Nanobody variants against a putative acyltransferase from Bacilli

The target is a putative acyltransferase from Bacilli, and the sequence shown may be one domain of it. Its site combines a largely hydrophobic patch of strands with loops and helices that carry several charged residues. Structures and outcomes here are computed rather than measured, with each effect on binding judged from how a structure prediction model rates the interface.

Target sequence: MEDYLERGQVFALFDQDGTAELIGVYVLLKTRPGTMELVNLAIREEFRRKGYGKRLIKDALTRSKQAGIRTLEVGTANSSLGPLELYLKCGFRMTHLDLDFFRRHYPEPIFENEVECRDMVRLKHDL

Starting nanobody: EVQLVESGGGLVQPGRSLTLSCAASGFTNPFYIMGWYRQAPGKQRELVAAILEQVLNYADSVKGRFTISRDNAKNSIYLQMNSLRPEDTALYYCALMLLRFKSQAFASKKYWGQGTQVTVSS

Predicted complex (target, then binder):
Amino acid sequence: MEDYLERGQVFALFDQDGTAELIGVYVLLKTRPGTMELVNLAIREEFRRKGYGKRLIKDALTRSKQAGIRTLEVGTANSSLGPLELYLKCGFRMTHLDLDFFRRHYPEPIFENEVECRDMVRLKHDL
Amino acid sequence: EVQLVESGGGLVQPGRSLTLSCAASGFTNPFYIMGWYRQAPGKQRELVAAILEQVLNYADSVKGRFTISRDNAKNSIYLQMNSLRPEDTALYYCALMLLRFKSQAFASKKYWGQGTQVTVSS
Repeated sequence: MEDYLERGQVFALFDQDGTAELIGVYVLLKTRPGTMELVNLAIREEFRRKGYGKRLIKDALTRSKQAGIRTLEVGTANSSLGPLELYLKCGFRMTHLDLDFFRRHYPEPIFENEVECRDMVRLKHDL
Repeated sequence: EVQLVESGGGLVQPGRSLTLSCAASGFTNPFYIMGWYRQAPGKQRELVAAILEQVLNYADSVKGRFTISRDNAKNSIYLQMNSLRPEDTALYYCALMLLRFKSQAFASKKYWGQGTQVTVSS
């Protein structure tokens, strides 16, 4: 299923209302000494475009730094322009492309806003 | 089909303790939240406690008095309720929220138990 759950730590933001609904989640995976990857960052649909994505990314950076991690990495699809902009605004730098990542890992083509999700854009943030 | 079976409710005096249990079955999703909500007469249903992997979330009104825990082998959660007060009187519902991720967003589907009554009175 999702192998990252076996090795990763889950973090979540809940609404502070009486209903305390889940707003968003992310996972940190330790990939090698001194390096973590931010994966599965997602915001519940009705809470999108309210700054929670940026808040979760900043939380991940802070947690990684406090844990002694030197590098936080992330990947996003070539078709995911909003997330790319968000990561860049949070201080991530593009490092490389993993070409055809989605064609290798998924049996059918995936499209987002009429653009094929084909390549993984890799980014990092030094801490 | 998803089933949630609650137990452990009852009538107790203020200051006493109860433990609620909820067993979940009928799903295969590896990523989900379970929790307890309560609804007192004339009030909206409110969160009491929830658990997602190692992440715990408690309503402010129960922090320090209630503890949620999970037994992954049994897909069960428990709510240890200590120092009960009359305002804790409510129908307590077990809840399961299955998460479905797509890109940078998720949708959820929530399931409810039938509820178990907790009454705290002299």

Numbering is sequential along each chain and follows no antibody scheme. Every swap is in the nanobody. Each mutant is built on and compared with the reference, the best design so far, initially the starting nanobody.

The first mutant combines P30->T in CDR1 with L52->M and N57->I in CDR2. P30 has no steady contact, L52 rests on target V10, and N57 lies against target F14. Predicted affinity decreases. The nanobody cannot be placed reliably, so contacts do not show which swap is responsible.

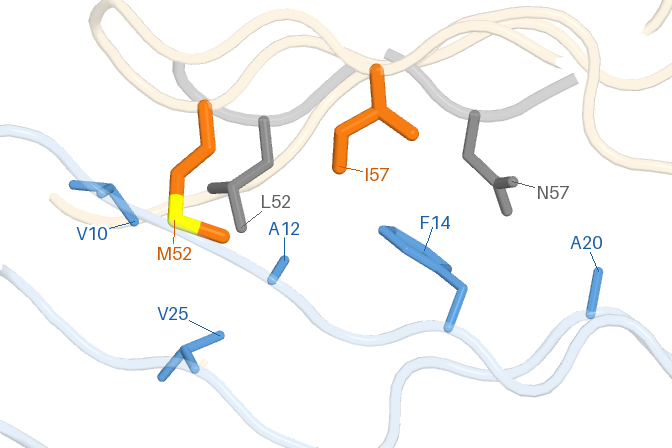
L52->M and N57->I near target V10 and F14, with old side chains gray, new ones orange and target residues blue. Only one of the repeated predictions is pictured each time, with dashes for its possible hydrogen bonds; a bond that most other predictions lack is treated as absent in the text.

F106->Q changes a CDR3 residue that touches target L22, I23, G24, A42, I43 and R44 and shares a backbone hydrogen bond with I43. The modelled interface deteriorates sharply. No dependable pose emerges, probably because polar glutamine poorly replaces a ring covering so much nonpolar surface.

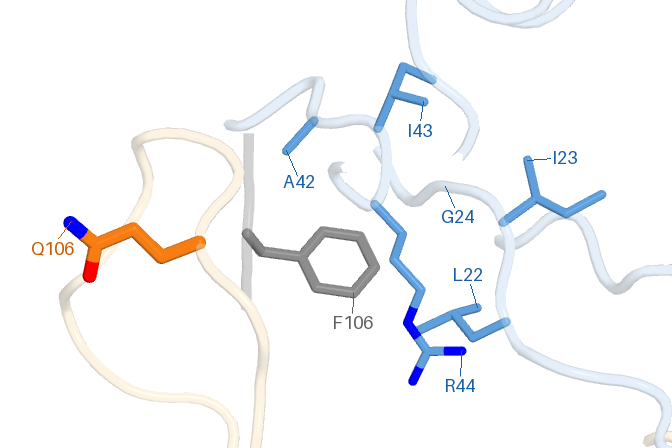
F106->Q, laid onto the reference pose, beside target L22, A42, I43 and R44.

The next mutant carries F31->W, N57->W and K110->G. F31 in CDR1 contacts target V10, N57 contacts target F14, and K110 in CDR3 forms a salt bridge with target E21. Computed binding goes down, and the placement is uncertain. The tryptophans may crowd the site, and glycine cannot form the salt bridge, but these effects are not separated.

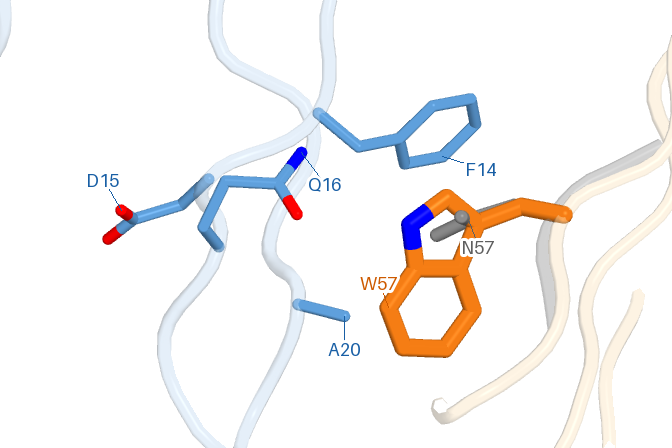
N57->W, laid onto the reference pose, near target F14, Q16 and A20.

N57->S alone shortens the side chain lying against target F14. Predicted affinity decreases, with no trustworthy arrangement of the complex. Serine remains polar but may lack the reach of asparagine.

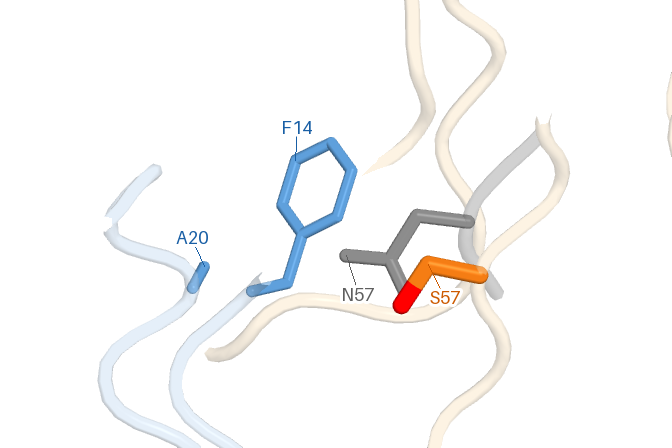
N57->S beside target F14 and A20.

F106->D puts a carboxylate in place of the ring that spans target L22, A42 and their neighbors. Computed binding goes down steeply, and the pose is unresolved. As with glutamine, lost hydrophobic packing is a likely cause, perhaps compounded by the cost of burying a charge.

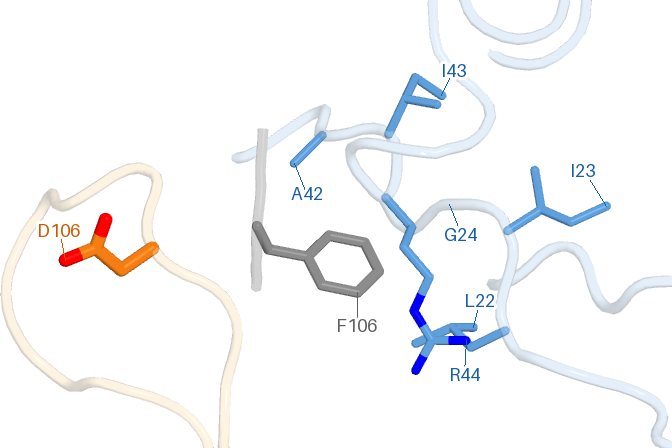
F106->D, laid onto the reference pose, near target L22, A42 and R44.

F101->N replaces a CDR3 ring that sits on target V25 and A42. The modelled interface improves, and this mutant becomes the reference. N101 touches target M1. Elsewhere, nanobody F31 gains target V25, I33 gains target F14, and framework Y37 hydrogen-bonds to target E21, while nanobody F106 loses target I23. Removing the bulky ring may let CDR1 settle against the strands.

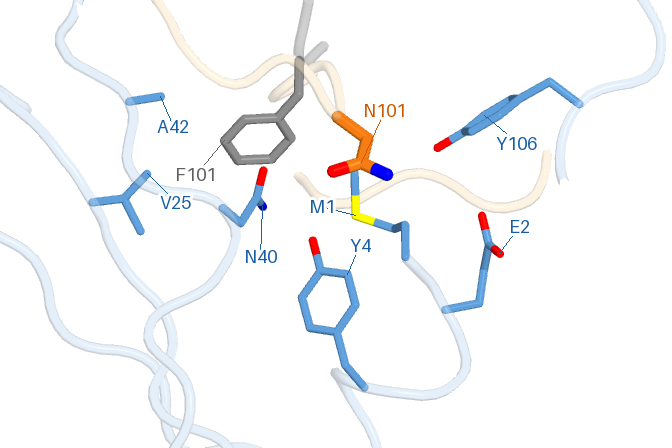
F101->N among target M1, V25, N40 and A42.

N29->Y, S103->F and F106->I come together. N29 in CDR1 has no steady partner, and S103 in CDR3 only grazes target L41. F106 now contacts target L22, A42, I43 and R44, with a backbone hydrogen bond to E45. Predicted affinity increases greatly, and all three swaps enter the reference. Y29 still lacks a steady contact, but F103 lies against target I110 and E112. I106 keeps target A42, I43 and R44 and pairs with the backbones of I43 and E45. Added aromatic packing and better backbone pairing are plausible contributors, though no swap is tested alone.

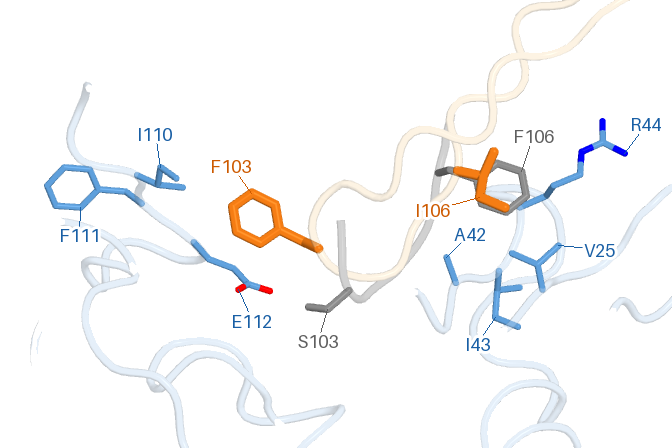
F106->I and S103->F with target A42, I43, R44, I110 and E112.

I106->V trims one carbon from the residue seated on target A42, I43 and R44. The modelled interface deteriorates severely. The pose shifts, leaving V106 only skimming target A42, I43 and E112. Nanobody F31 loses target V25, and N101 loses the contacts it has by now made with target A42 and the L41 backbone. Valine may be too small to hold CDR3 in position.

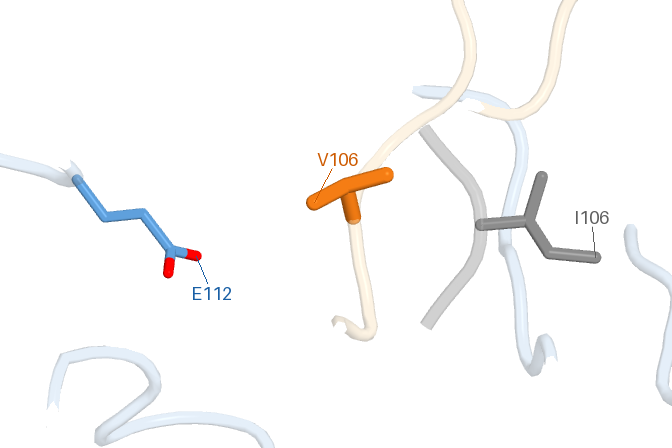
I106->V near target E112, with the reference nanobody laid onto the new pose.

I33->W enlarges a CDR1 side chain that meets target F14 and L22. Computed binding goes down by a wide margin. No reliable complex is predicted, possibly because the indole is too big for the space isoleucine fills.

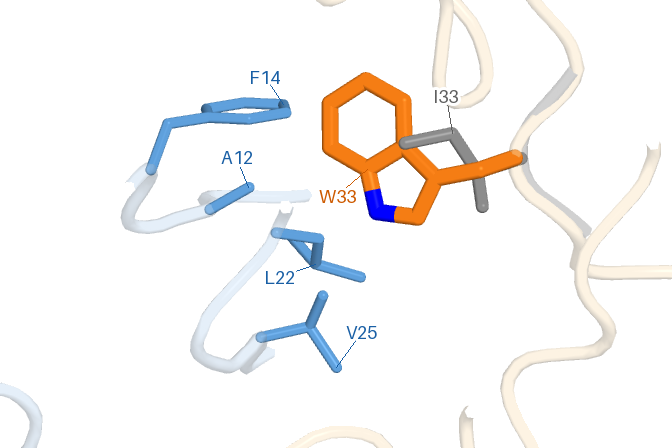
I33->W, laid onto the reference pose, by target A12, F14, L22 and V25.

S108->A removes a CDR3 hydroxyl that hydrogen-bonds to target E46. Predicted affinity decreases sharply, and the docking becomes uncertain. Since alanine adds no bulk, the missing hydrogen bond is the likeliest explanation.

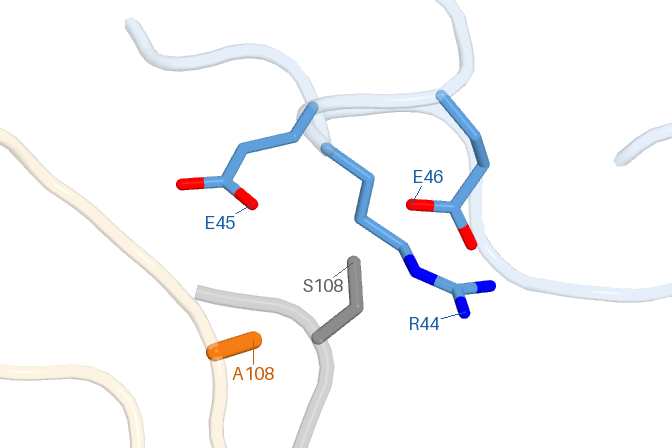
S108->A, laid onto the reference pose, beside target R44, E45 and E46.

Another mutant combines F31->L, E53->D and K110->E. F31 touches target V10 and V25, E53 in CDR2 touches target V10, and K110 pairs with target E21 while lying near the like-charged R44. The modelled interface deteriorates greatly, leaving no credible pose. Turning a salt bridge into repulsion is a reasonable suspect, but the other swaps may contribute.

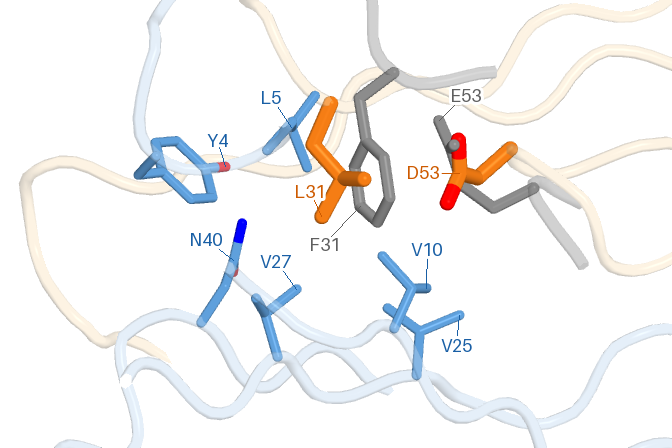
F31->L and E53->D near target L5, V10 and V25.

N57->L replaces an amide that now hydrogen-bonds to the backbone of target A20 as well as touching F14. Computed binding goes down heavily, and no placement is convincing. Leucine is similar in size but its side chain cannot hydrogen-bond. Together with the serine result, this suggests that both reach and polarity matter here.

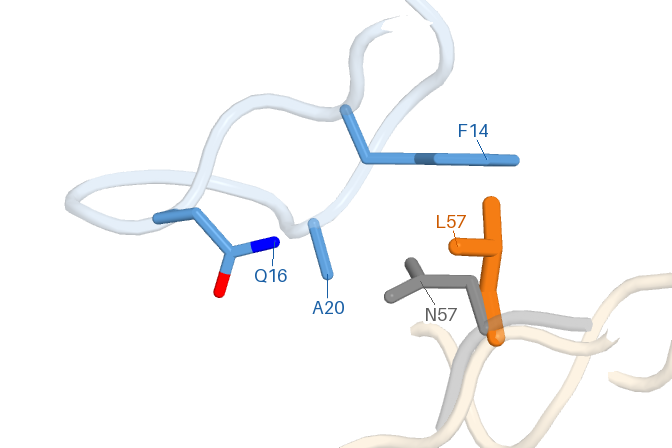
N57->L, laid onto the reference pose, with target F14, Q16 and A20.

A105->T enlarges a CDR3 residue resting against target R48. Predicted affinity increases, and the swap joins the reference. T105 reaches target E45 as well as R48, and the backbone of nanobody Q104 gains a hydrogen bond to target R48. Threonine probably adds packing while staying polar enough for these charged neighbors.

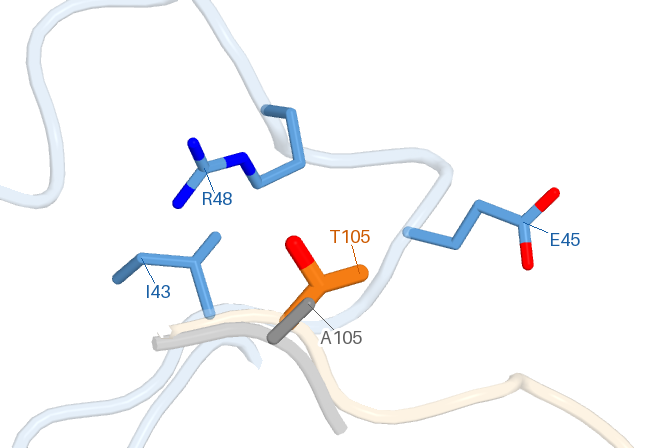
A105->T beside target I43, E45 and R48.

F31->L, now alone, replaces a ring touching target L5, V10 and V25. Computed binding stays about level, and the reference keeps F31. L31 retains target L5 and V10, so a smaller hydrophobic side chain seems adequate. This points toward the other swaps in the earlier mutant containing L31, although the reference has since changed.

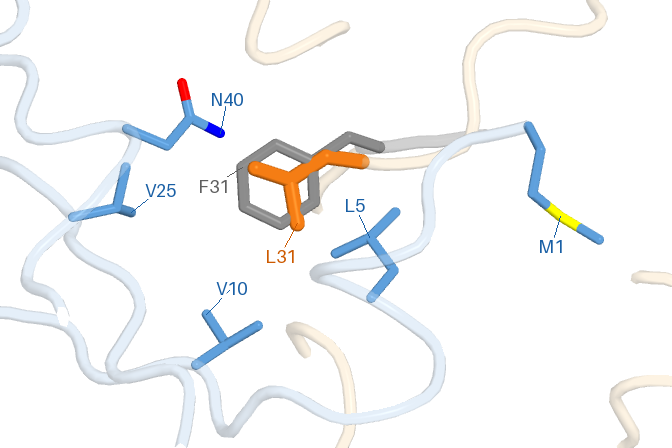
F31->L among target L5, V10 and V25.

F31->L is next combined with N101->I and Q104->G. F31 has the same partners as before. N101 hydrogen-bonds to target N40 and the L41 backbone and touches A42, while Q104 rests on target P83 and bonds through its backbone to I43 and R48. Predicted affinity decreases steeply. L31 merely brushes target L5, I101 meets target M1 and A42 without the hydrogen bonds, and G104 keeps its backbone bonds but loses target P83. Nanobody I106 gains packing against target I43, but I33 loses target F14 and S108 loses its bond to target E46. Fewer polar anchors and a more flexible CDR3 may together loosen the fit.

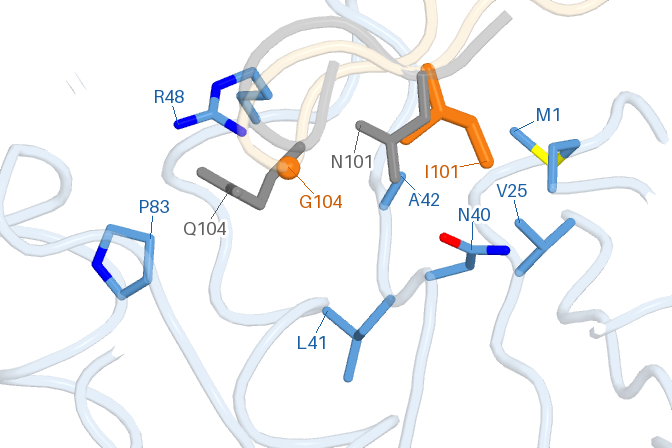
Q104->G and N101->I near target N40, L41, A42, R48 and P83.

P30->M changes a CDR1 proline that now leans on target L5. The modelled interface is essentially unchanged, and P30 stays. M30 makes only glancing contact with target L5, suggesting that this position contributes little.

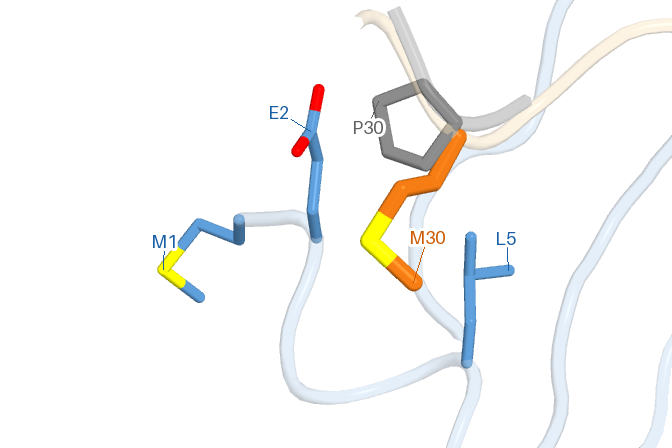
P30->M near target M1, E2 and L5.

The best design overall carries N29->Y, F101->N, S103->F, A105->T and F106->I. Its predicted affinity is far above that of the start, and its interface is modelled with confidence.

Final nanobody: EVQLVESGGGLVQPGRSLTLSCAASGFTYPFYIMGWYRQAPGKQRELVAAILEQVLNYADSVKGRFTISRDNAKNSIYLQMNSLRPEDTALYYCALMLLRNKFQTIASKKYWGQGTQVTVSS

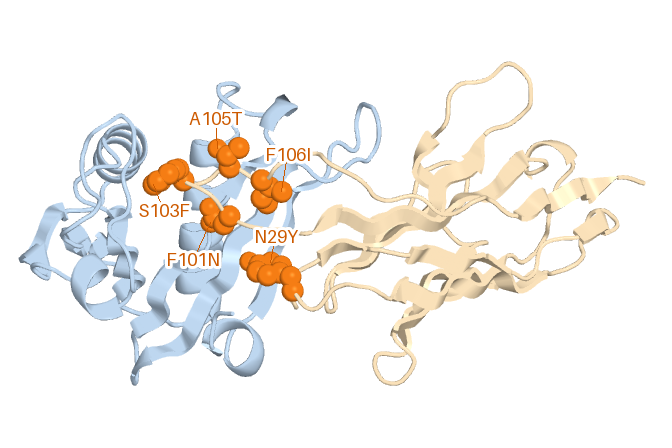
The whole final complex, with the target pale blue, the nanobody pale orange and side chains that differ from the start as orange spheres.

The predictions favor a CDR3 that pairs with the backbone of target I43 and E45 and places a sizeable hydrophobic residue, isoleucine in the best design, at nanobody position 106. Around it they favor asparagine at 101 facing target N40 and L41, threonine at 105 against target E45 and R48, and serine at 108 bonding to target E46. Nanobody F103, Q104 and K110 also look worth keeping, though their evidence comes from combined swaps. On the target's hydrophobic strands, the predictions favor phenylalanine or leucine at nanobody position 31, isoleucine at 33 and asparagine at 57. They disfavor a polar, charged or undersized residue at 106, tryptophan at 33, phenylalanine at 101, and loss of the amide at 57 or the hydroxyl at 108.